# Reshaping a minibinder against MntR

A phenylalanine sits beside an arginine on a helix of the bacterial transcriptional regulator MntR, placing an aromatic ring next to a positive charge. This patch belongs to the site where a 67-residue minibinder is modelled. All structures and outcomes here come from computation, and none from measurement.

Target sequence: MEAMSSNLEDYLETIFSLEAQHSEARAKDIADAMGVQRASVTNALQKLSLRGLINYQPYNAVTLTPEGFRTASRIVHRHKVLFDFLHTFLRIRPEIAEDTACKLEHHIDDESLETLTRFARFIMTCPRTGKDWLEAFTRTCNEGDICSDCEGCIRSCLERLDSKCG

Starting binder: SKKKRLKRRLRKLLKEAKKKGLEKSGKFRFAERILEIAEDDDDDNEADIFALRFLVDQFEESEEFNQ

The two are predicted to dock like this:
Amino acid sequence: MEAMSSNLEDYLETIFSLEAQHSEARAKDIADAMGVQRASVTNALQKLSLRGLINYQPYNAVTLTPEGFRTASRIVHRHKVLFDFLHTFLRIRPEIAEDTACKLEHHIDDESLETLTRFARFIMTCPRTGKDWLEAFTRTCNEGDICSDCEGCIRSCLERLDSKCG
Amino acid sequence: SKKKRLKRRLRKLLKEAKKKGLEKSGKFRFAERILEIAEDDDDDNEADIFALRFLVDQFEESEEFNQ
């Protein structure tokens, strides 16, 4: 019971979201949100309850325990950081970024996640790298331009960024 | 500390939300529960800090709160 499956983490994240919206999560709402049958929800709730992550009795609303809140908060945090990185920073379409973030959140470690966050902040806030670097990256990669000398092209971009920050 | 600042800011936001009659909303009740949980100073302060920041952002960005 050290590691929780990605499926159980999805249930816990869904419960977190429902409780934030409605103060409680009901099995019907969980089933609707997950796109699964109620029997599957009941099985997952029993497993989460045995782990001490939810307060669960059959036919009653589900709420998170303190440990459940902390566990769910980590998962939701991973999702938000990954989605912001994919959609806001890398300009990936939101439906694709959402789907990818949902898959990655179960596997990414805290060090990688923190490093991604620092990298994005560095690019967006340093005068050397801010708007000009992101614009150049987007034009070169998304418009389909083929750089005949990729190493030289990258070096030139980095030199311009260094010169701006001094 | 980050946790202490976030708790103070969230409590202020809840007080303002209560004045606007929003104390029955799911977001308000959820924030109250997070503040109760975060007071225990459990092993994982990063999760508490994230939850507090998430709620502060939700209240500061909410049209309900700004009306």
């Amino acid at each position: 019971m050290e590691a929780m499956s990605s499926n159980l983490e999805d249930y816990l994240e869904t419960i977190f979201s429902l409780e934030a919206q409605h103060s409680e999560a009901r099995a019907k709402d969980i089933a609707d949100a997950m796109g699964v049958q109620r029997a599957s929800v009941t099985n997952a709730l029993q497993k989460l309850s045995l782990r001490g992550l939810i307060n669960y009795q059959p036919y009653n609303a589900v709420t998170l325990t303190p440990e459940g809140f902390r566990t769910a908060s980590r998962i939701v945090h991973r999702h938000k950081v990954l989605f912001d990185f994919l959609h806001t920073f890398l300009r990936i379409r939101p439906e694709i970024a959402e789907d990818t973030a949902c898959k990655l959140e179960h596997h990414i470690d805290d060090e990688s996640l923190e490093t991604l966050t620092r990298f994005a902040r560095f690019i967006m806030t340093c005068p050397r790298t801010g708007k000009d670097w992101l614009e150049a990256f987007t034009r070169t990669c998304n418009e389909g331009d083929i750089c005949s000398d990729c190493e030289g092209c990258i070096r030139s971009c980095l030199e311009r960024l260094d010169s701006k920050c001094g | 500390s980050k946790k202490k600042r976030l708790k103070r800011r969230l409590r202020k936001l809840l007080k303002e939300a209560k004045k606007k009659g929003l104390e029955k909303s799911g977001k308000f009740r959820f924030a109250e529960r997070i503040l109760e949980i975060a007071e225990d100073d459990d092993d994982d302060n990063e999760a508490d800090i994230f939850a507090l920041r998430f709620l502060v952002d939700q209240f500061e960005e909410s049209e309900e709160f700004n009306q």

The binder's second helix lays F30, I34 and I37 against target F69, while its third helix runs past target R70, S73 and H77. Each mutant is made from, and compared with, the best design so far, called the template.

## R to L at position 29, F to Y at 30, I to Y at 37, A to L at 47

Problem: Consider these substitutions together. Do they raise, lower or preserve predicted binding?

Solution: They lower it. In the template, binder R29 rests on target S23, F30 and I37 share target F69, and A47 meets target R70 and R74. The mutant cannot be placed reliably, and no single substitution can be blamed.

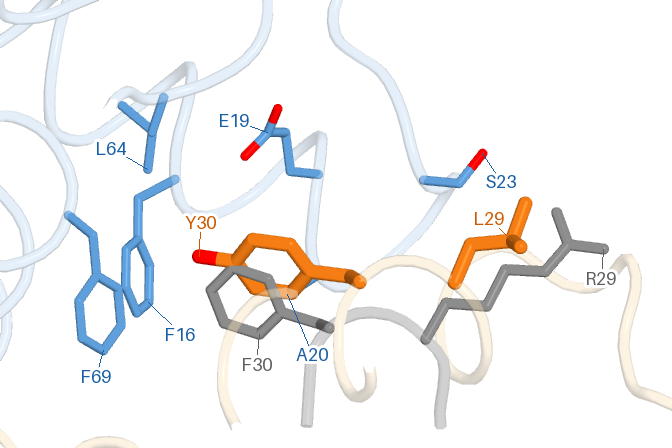
F to Y at position 30 and R to L at 29 near target F16, S23 and F69, with old side chains gray, new ones orange and target residues blue. Each close-up shows one of several predicted models, with close polar atoms joined by dashes; the discussion ignores those that don't recur across predictions.

## G to Q at position 26, I to N at 37, D to S at 44, F to I at 50

Problem: Does this mutant weaken or strengthen the modelled association?

Solution: It weakens it, leaving the binder's placement uncertain. Binder I37 and F50 normally cover target P66, F69 and V76, so a polar asparagine and a ringless isoleucine may sacrifice packing. Their effects cannot be separated from those at binder G26, which grazes the target, or D44, which has no lasting contact.

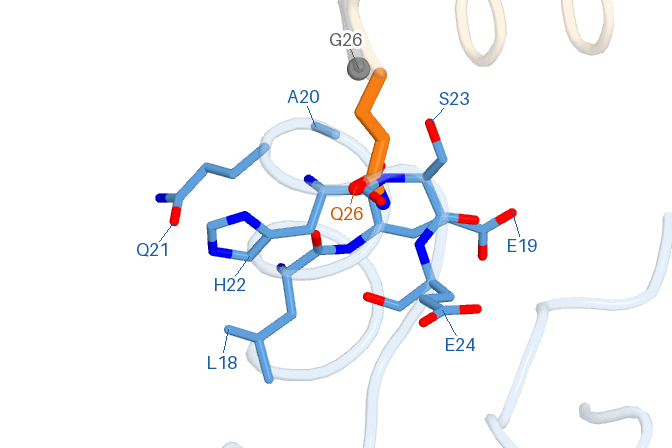
G to Q at position 26, overlaid on the template's pose, beside target L18 through E24.

## R to E at position 33

Problem: What is R to E at position 33 likely to do to predicted binding?

Solution: Likely diminish it. Binder R33 forms a salt bridge with target E19 and a hydrogen bond to the backbone of target L64. No dependable pose emerges, but glutamate would presumably repel E19 and cannot donate that bond.

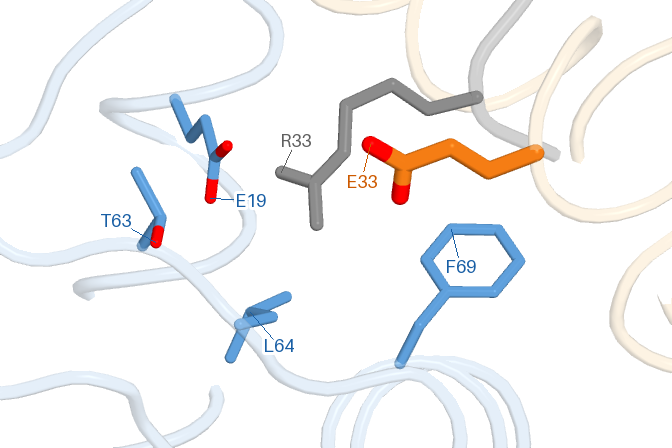
R to E at position 33 with target E19, T63, L64 and F69.

## K to L at position 27, F to Y at 30, A to T at 47, F to L at 50

Problem: Is this mutant expected to hold the target more firmly than the template does?

Solution: No, less firmly. Binder K27 shares a backbone hydrogen bond with target A20, which leucine could in principle keep. The other three substitutions all reshape packing side chains, but without a trustworthy pose the cause stays open.

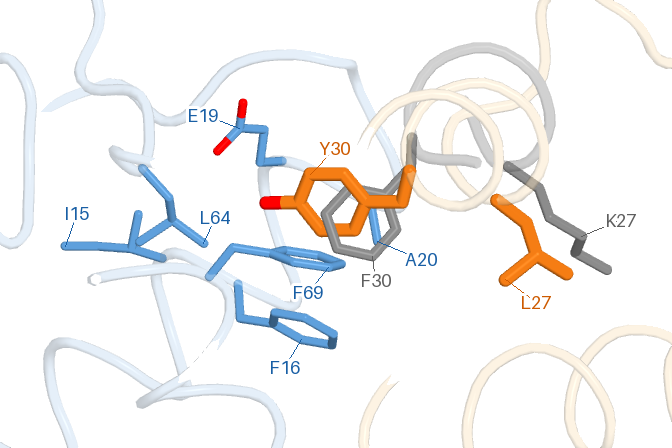
F to Y at position 30 and K to L at 27 near target F16, E19, A20 and F69.

## F to D at position 30

Problem: State how F to D at position 30 alters the computed interaction.

Solution: The interaction is diminished. Binder F30 nestles among target F16, E19, A20 and F69. Aspartate probably covers too little of that surface and brings like charge near E19, although its placement is unresolved.

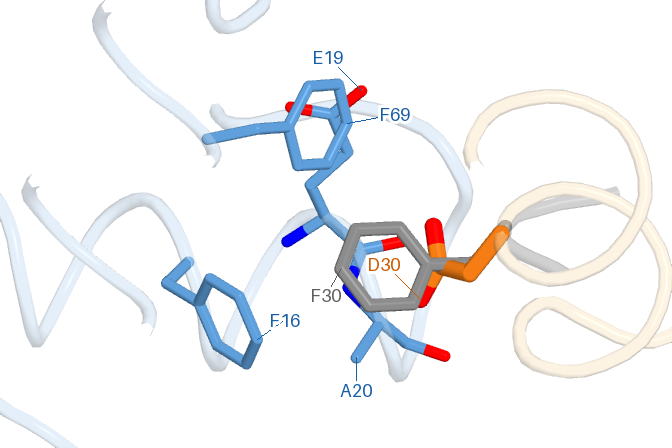
F to D at position 30, overlaid on the template's pose, with target F16, E19, A20 and F69.

## I to V at position 37

Problem: How does I to V at position 37 affect the predicted favourability of binding?

Solution: It goes down. Binder I37 lies against target P66 and F69, and its backbone hydrogen-bonds to target R70. Valine is just one carbon smaller, yet the mutant has no clear pose, suggesting that reach matters here.

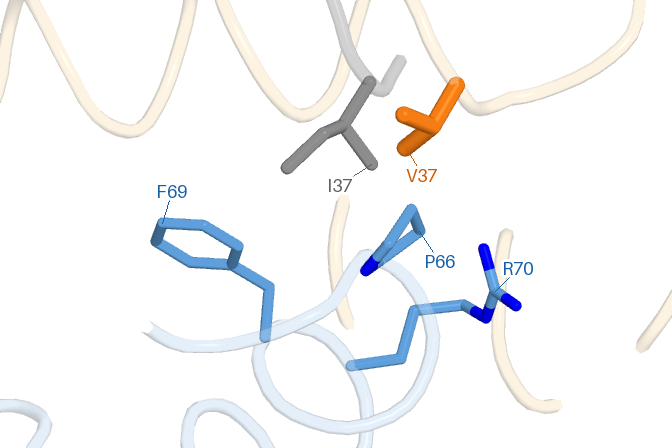
I to V at position 37 with target P66, F69 and R70.

## F to Y at position 50

Problem: Consider F to Y at position 50. Does it raise, lower or preserve predicted binding?

Solution: It raises it, and this mutant becomes the template. Binder F50 touches target S73, V76 and H77, whereas Y50 keeps only H77, and binder F30 loses target F69. A hydroxyl may suit the partly polar surroundings, but the contacts do not explain the gain.

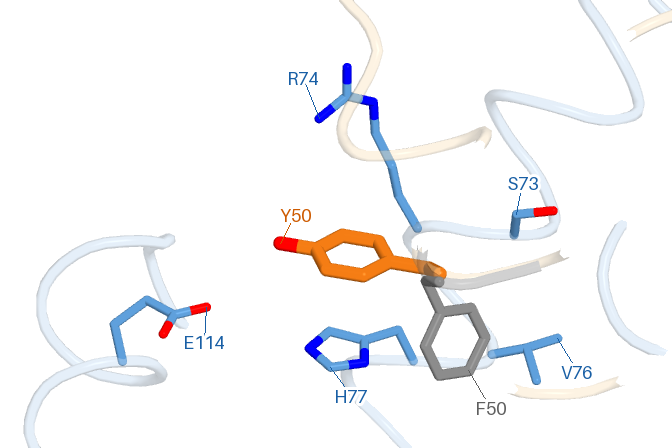
F to Y at position 50 near target S73, R74, V76 and H77.

## A to G at position 47

Problem: Does A to G at position 47 weaken or strengthen the modelled association?

Solution: It weakens it, and no reliable pose remains. Binder A47 sits against target R70 and R74. In this template, removing its methyl group may cost packing or loosen the helix.

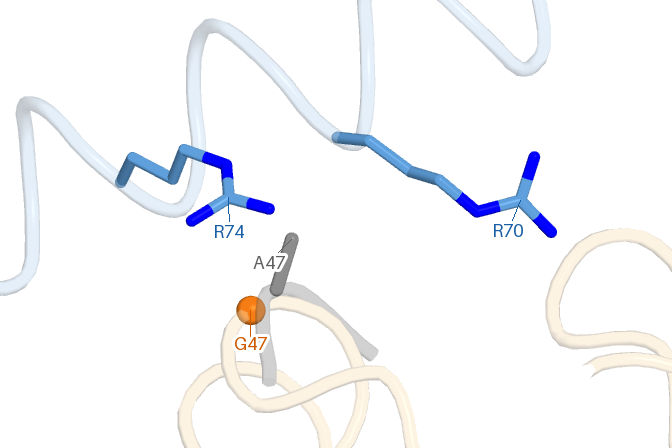
A to G at position 47, overlaid on the template's pose, with target R70 and R74.

## D to G at position 48

Problem: What is D to G at position 48 likely to do to predicted binding?

Solution: Likely diminish it. Binder D48 pairs with the positive charge of target R70. The new contacts are uncertain, but glycine cannot form that salt bridge, which plausibly accounts for the drop.

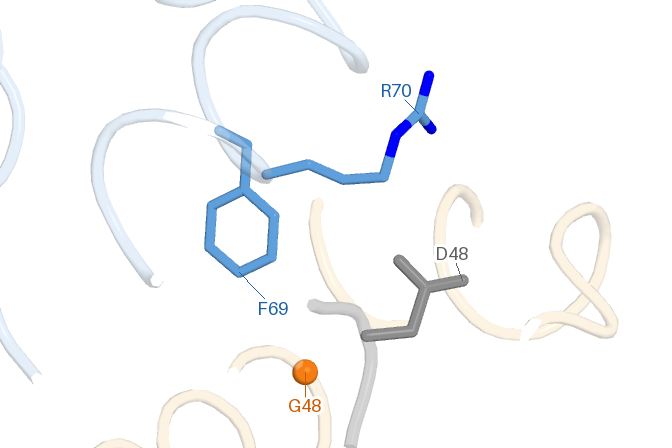
D to G at position 48 with target F69 and R70.

## G to I at position 26, I to F at 34, A to K at 47, Y to T at 50

Problem: Is the target expected to be held more firmly after these substitutions?

Solution: No, far less firmly, with no convincing pose. Binder K47 would bring positive charge toward target R70 and R74, T50 lacks the ring that meets target H77, and positions 26 and 34 gain bulk. Any of these could contribute.

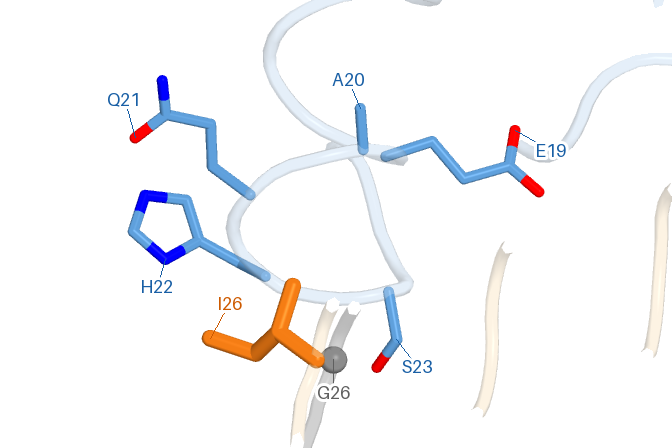
G to I at position 26, overlaid on the template's pose, beside target E19 through S23.

## A to Y at position 47

Problem: State how A to Y at position 47 alters the computed interaction.

Solution: The interaction is diminished. Alanine fits against target R70 and R74, where a tyrosine ring may lack room. The mutant's geometry is too uncertain to confirm a clash.

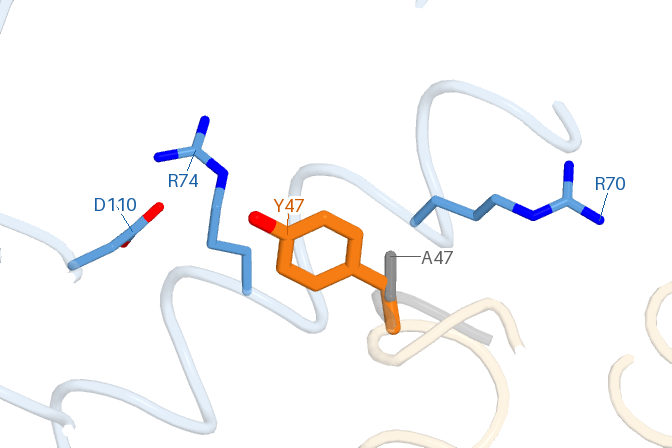
A to Y at position 47 with target R70, R74 and D110.

## K to A at position 27, F to V at 30, A to I at 47, D to Q at 48

Problem: How do these substitutions affect the predicted favourability of binding?

Solution: It goes down sharply, and the binder has no settled placement. It loses both the ring facing target F16 and the charge paired with target R70, while position 47 grows. These costs may add up, though this mutant cannot separate them.

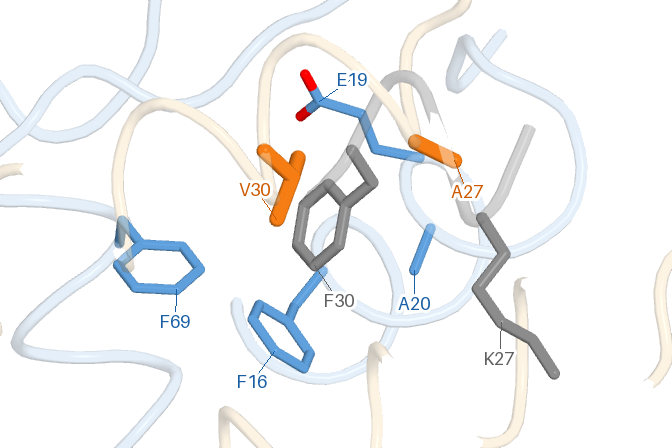
F to V at position 30 and K to A at 27 with target F16, E19, A20 and F69.

## F to Y at position 30

Problem: Does F to Y at position 30, on its own, weaken or strengthen the modelled association?

Solution: It weakens it greatly. Binder F30 presses against target F16, E19 and A20, while Y30 cannot be confidently located. The added hydroxyl may crowd this spot or be buried without a hydrogen-bond partner.

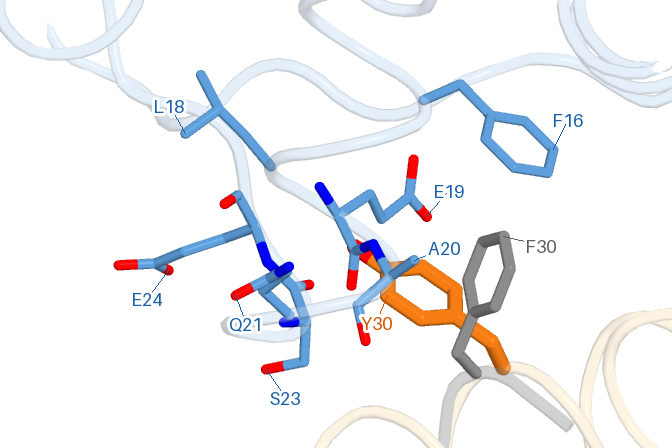
F to Y at position 30, overlaid on the template's pose, near target F16, E19 and A20.

## D to P at position 48

Problem: What is D to P at position 48 likely to do to predicted binding?

Solution: Likely diminish it. Like glycine, proline offers target R70 no charge and yields no dependable pose. It may also distort the binder's third helix.

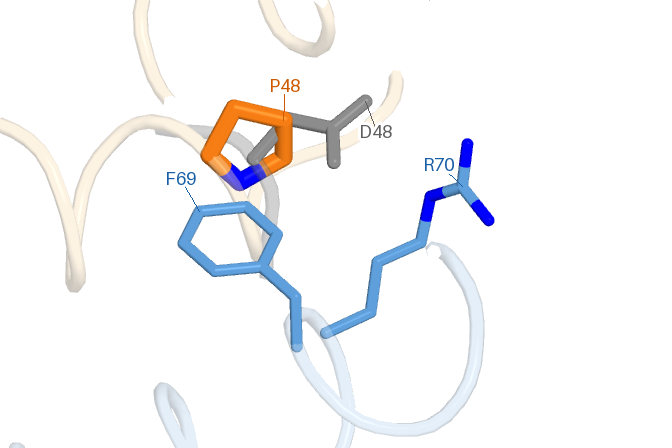
D to P at position 48 with target F69 and R70.

## A to G at position 51

Problem: Is A to G at position 51 expected to leave the target more firmly bound?

Solution: Yes, far more firmly, and it is carried forward. Binder A51 rests on target F69, whereas G51 only brushes F69 and S73. Binder Y50 now packs against target S73, so removing the methyl group may let the helix settle closer.

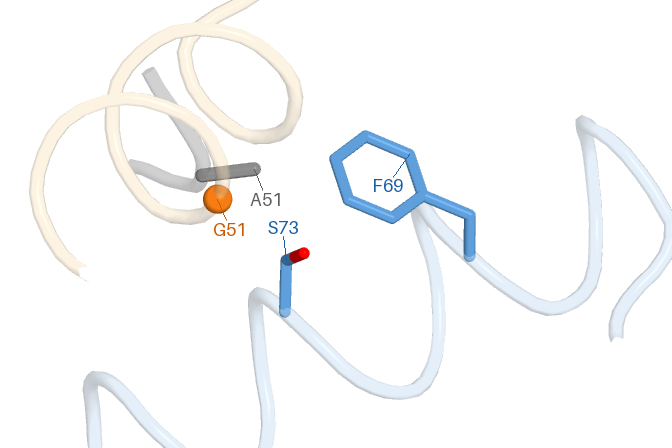
A to G at position 51 with target F69 and S73.

## K to R at position 15, A to G at 47, D to E at 57, F to I at 59

Problem: State how these substitutions alter the computed interaction.

Solution: The interaction is enhanced, and all four enter the template. Where A47 packed against target R70 and R74, G47 only skims them and S73. Binder E57 grazes target K80, and positions 15 and 59 still make no steady contact.

Elsewhere, binder F30 and L55 gain packing on target F69, and binder N45 on target R70, while binder I37 loses its contacts with both. Glycine at 47 was unfavourable alone in an earlier template, so its effect may depend on G51 or the accompanying substitutions. None can take sole credit.

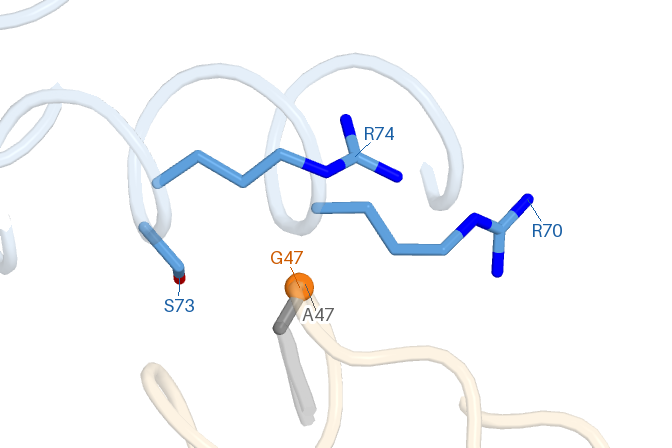
A to G at position 47 with target R70, S73 and R74.

## I to L at position 34

Problem: How does I to L at position 34 affect the predicted favourability of binding?

Solution: It goes down sharply. Both side chains touch target F69, but binder L55 loses its contact with that ring. Moving the side chain's branch point may upset the shared fit around F69.

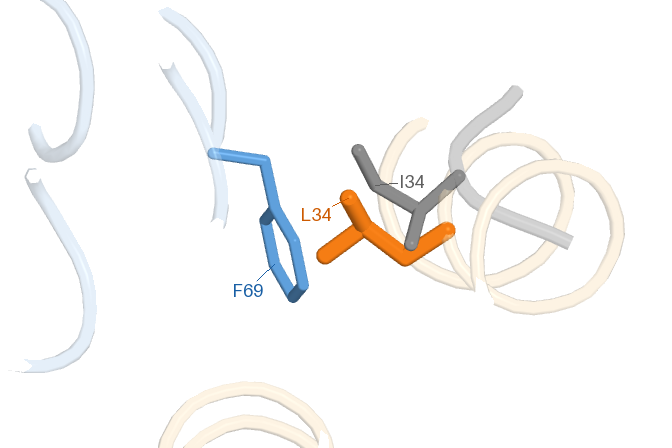
I to L at position 34 with target F69.

## R to G at position 29

Problem: Consider R to G at position 29. Does it raise, lower or preserve predicted binding?

Solution: It roughly preserves it, and the template keeps R29. Glycine gives up most of arginine's contact with target S23, but a new hydrogen bond from the backbone of binder G26 to S23 may compensate.

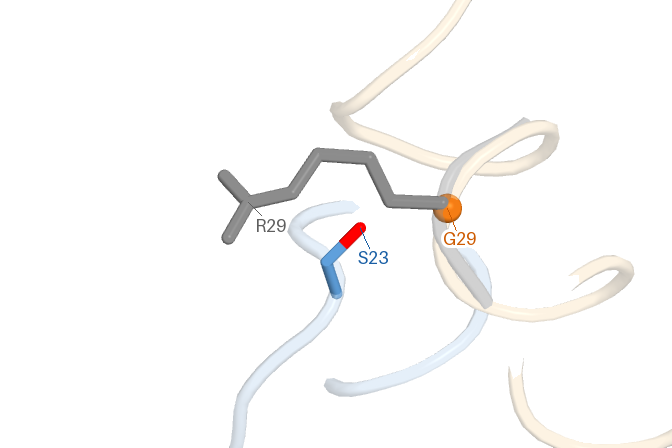
R to G at position 29 with target S23.

## The resulting design and what MntR favours

The best design combines F to Y at position 50 and A to G at 51 with K to R at 15, A to G at 47, D to E at 57 and F to I at 59. Its interface is confidently modelled, and its predicted binding is far better than the starting binder's.

Final binder: SKKKRLKRRLRKLLREAKKKGLEKSGKFRFAERILEIAEDDDDDNEGDIYGLRFLVEQIEESEEFNQ

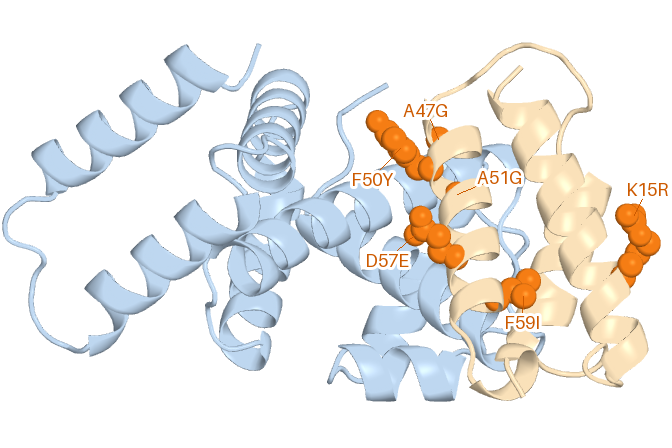
The final complex, with the target pale blue, the binder pale orange and side chains that differ from the start as orange spheres.

The predictions favour a closely fitted nonpolar centre: binder F30, I34 and L55 around target F69, with I37 on target P66 and F54 on target F16 and V76. Shape appears to matter as much as hydrophobicity, since even tyrosine at 30, leucine at 34 and valine at 37 fare worse.

Around that centre, they favour complementary charges, with binder R33 facing target E19 and binder D48 facing target R70. Tyrosine is preferred to phenylalanine at 50, where it lies against target S73, R74 and H77. Where the third helix passes target F69 and R70, small residues fare best: glycine at 51, and alanine or, in the final combination, glycine at 47. The predictions argue against bulk at 47, reversing the charge at 33, removing the charge at 48 or replacing the phenylalanine at 30.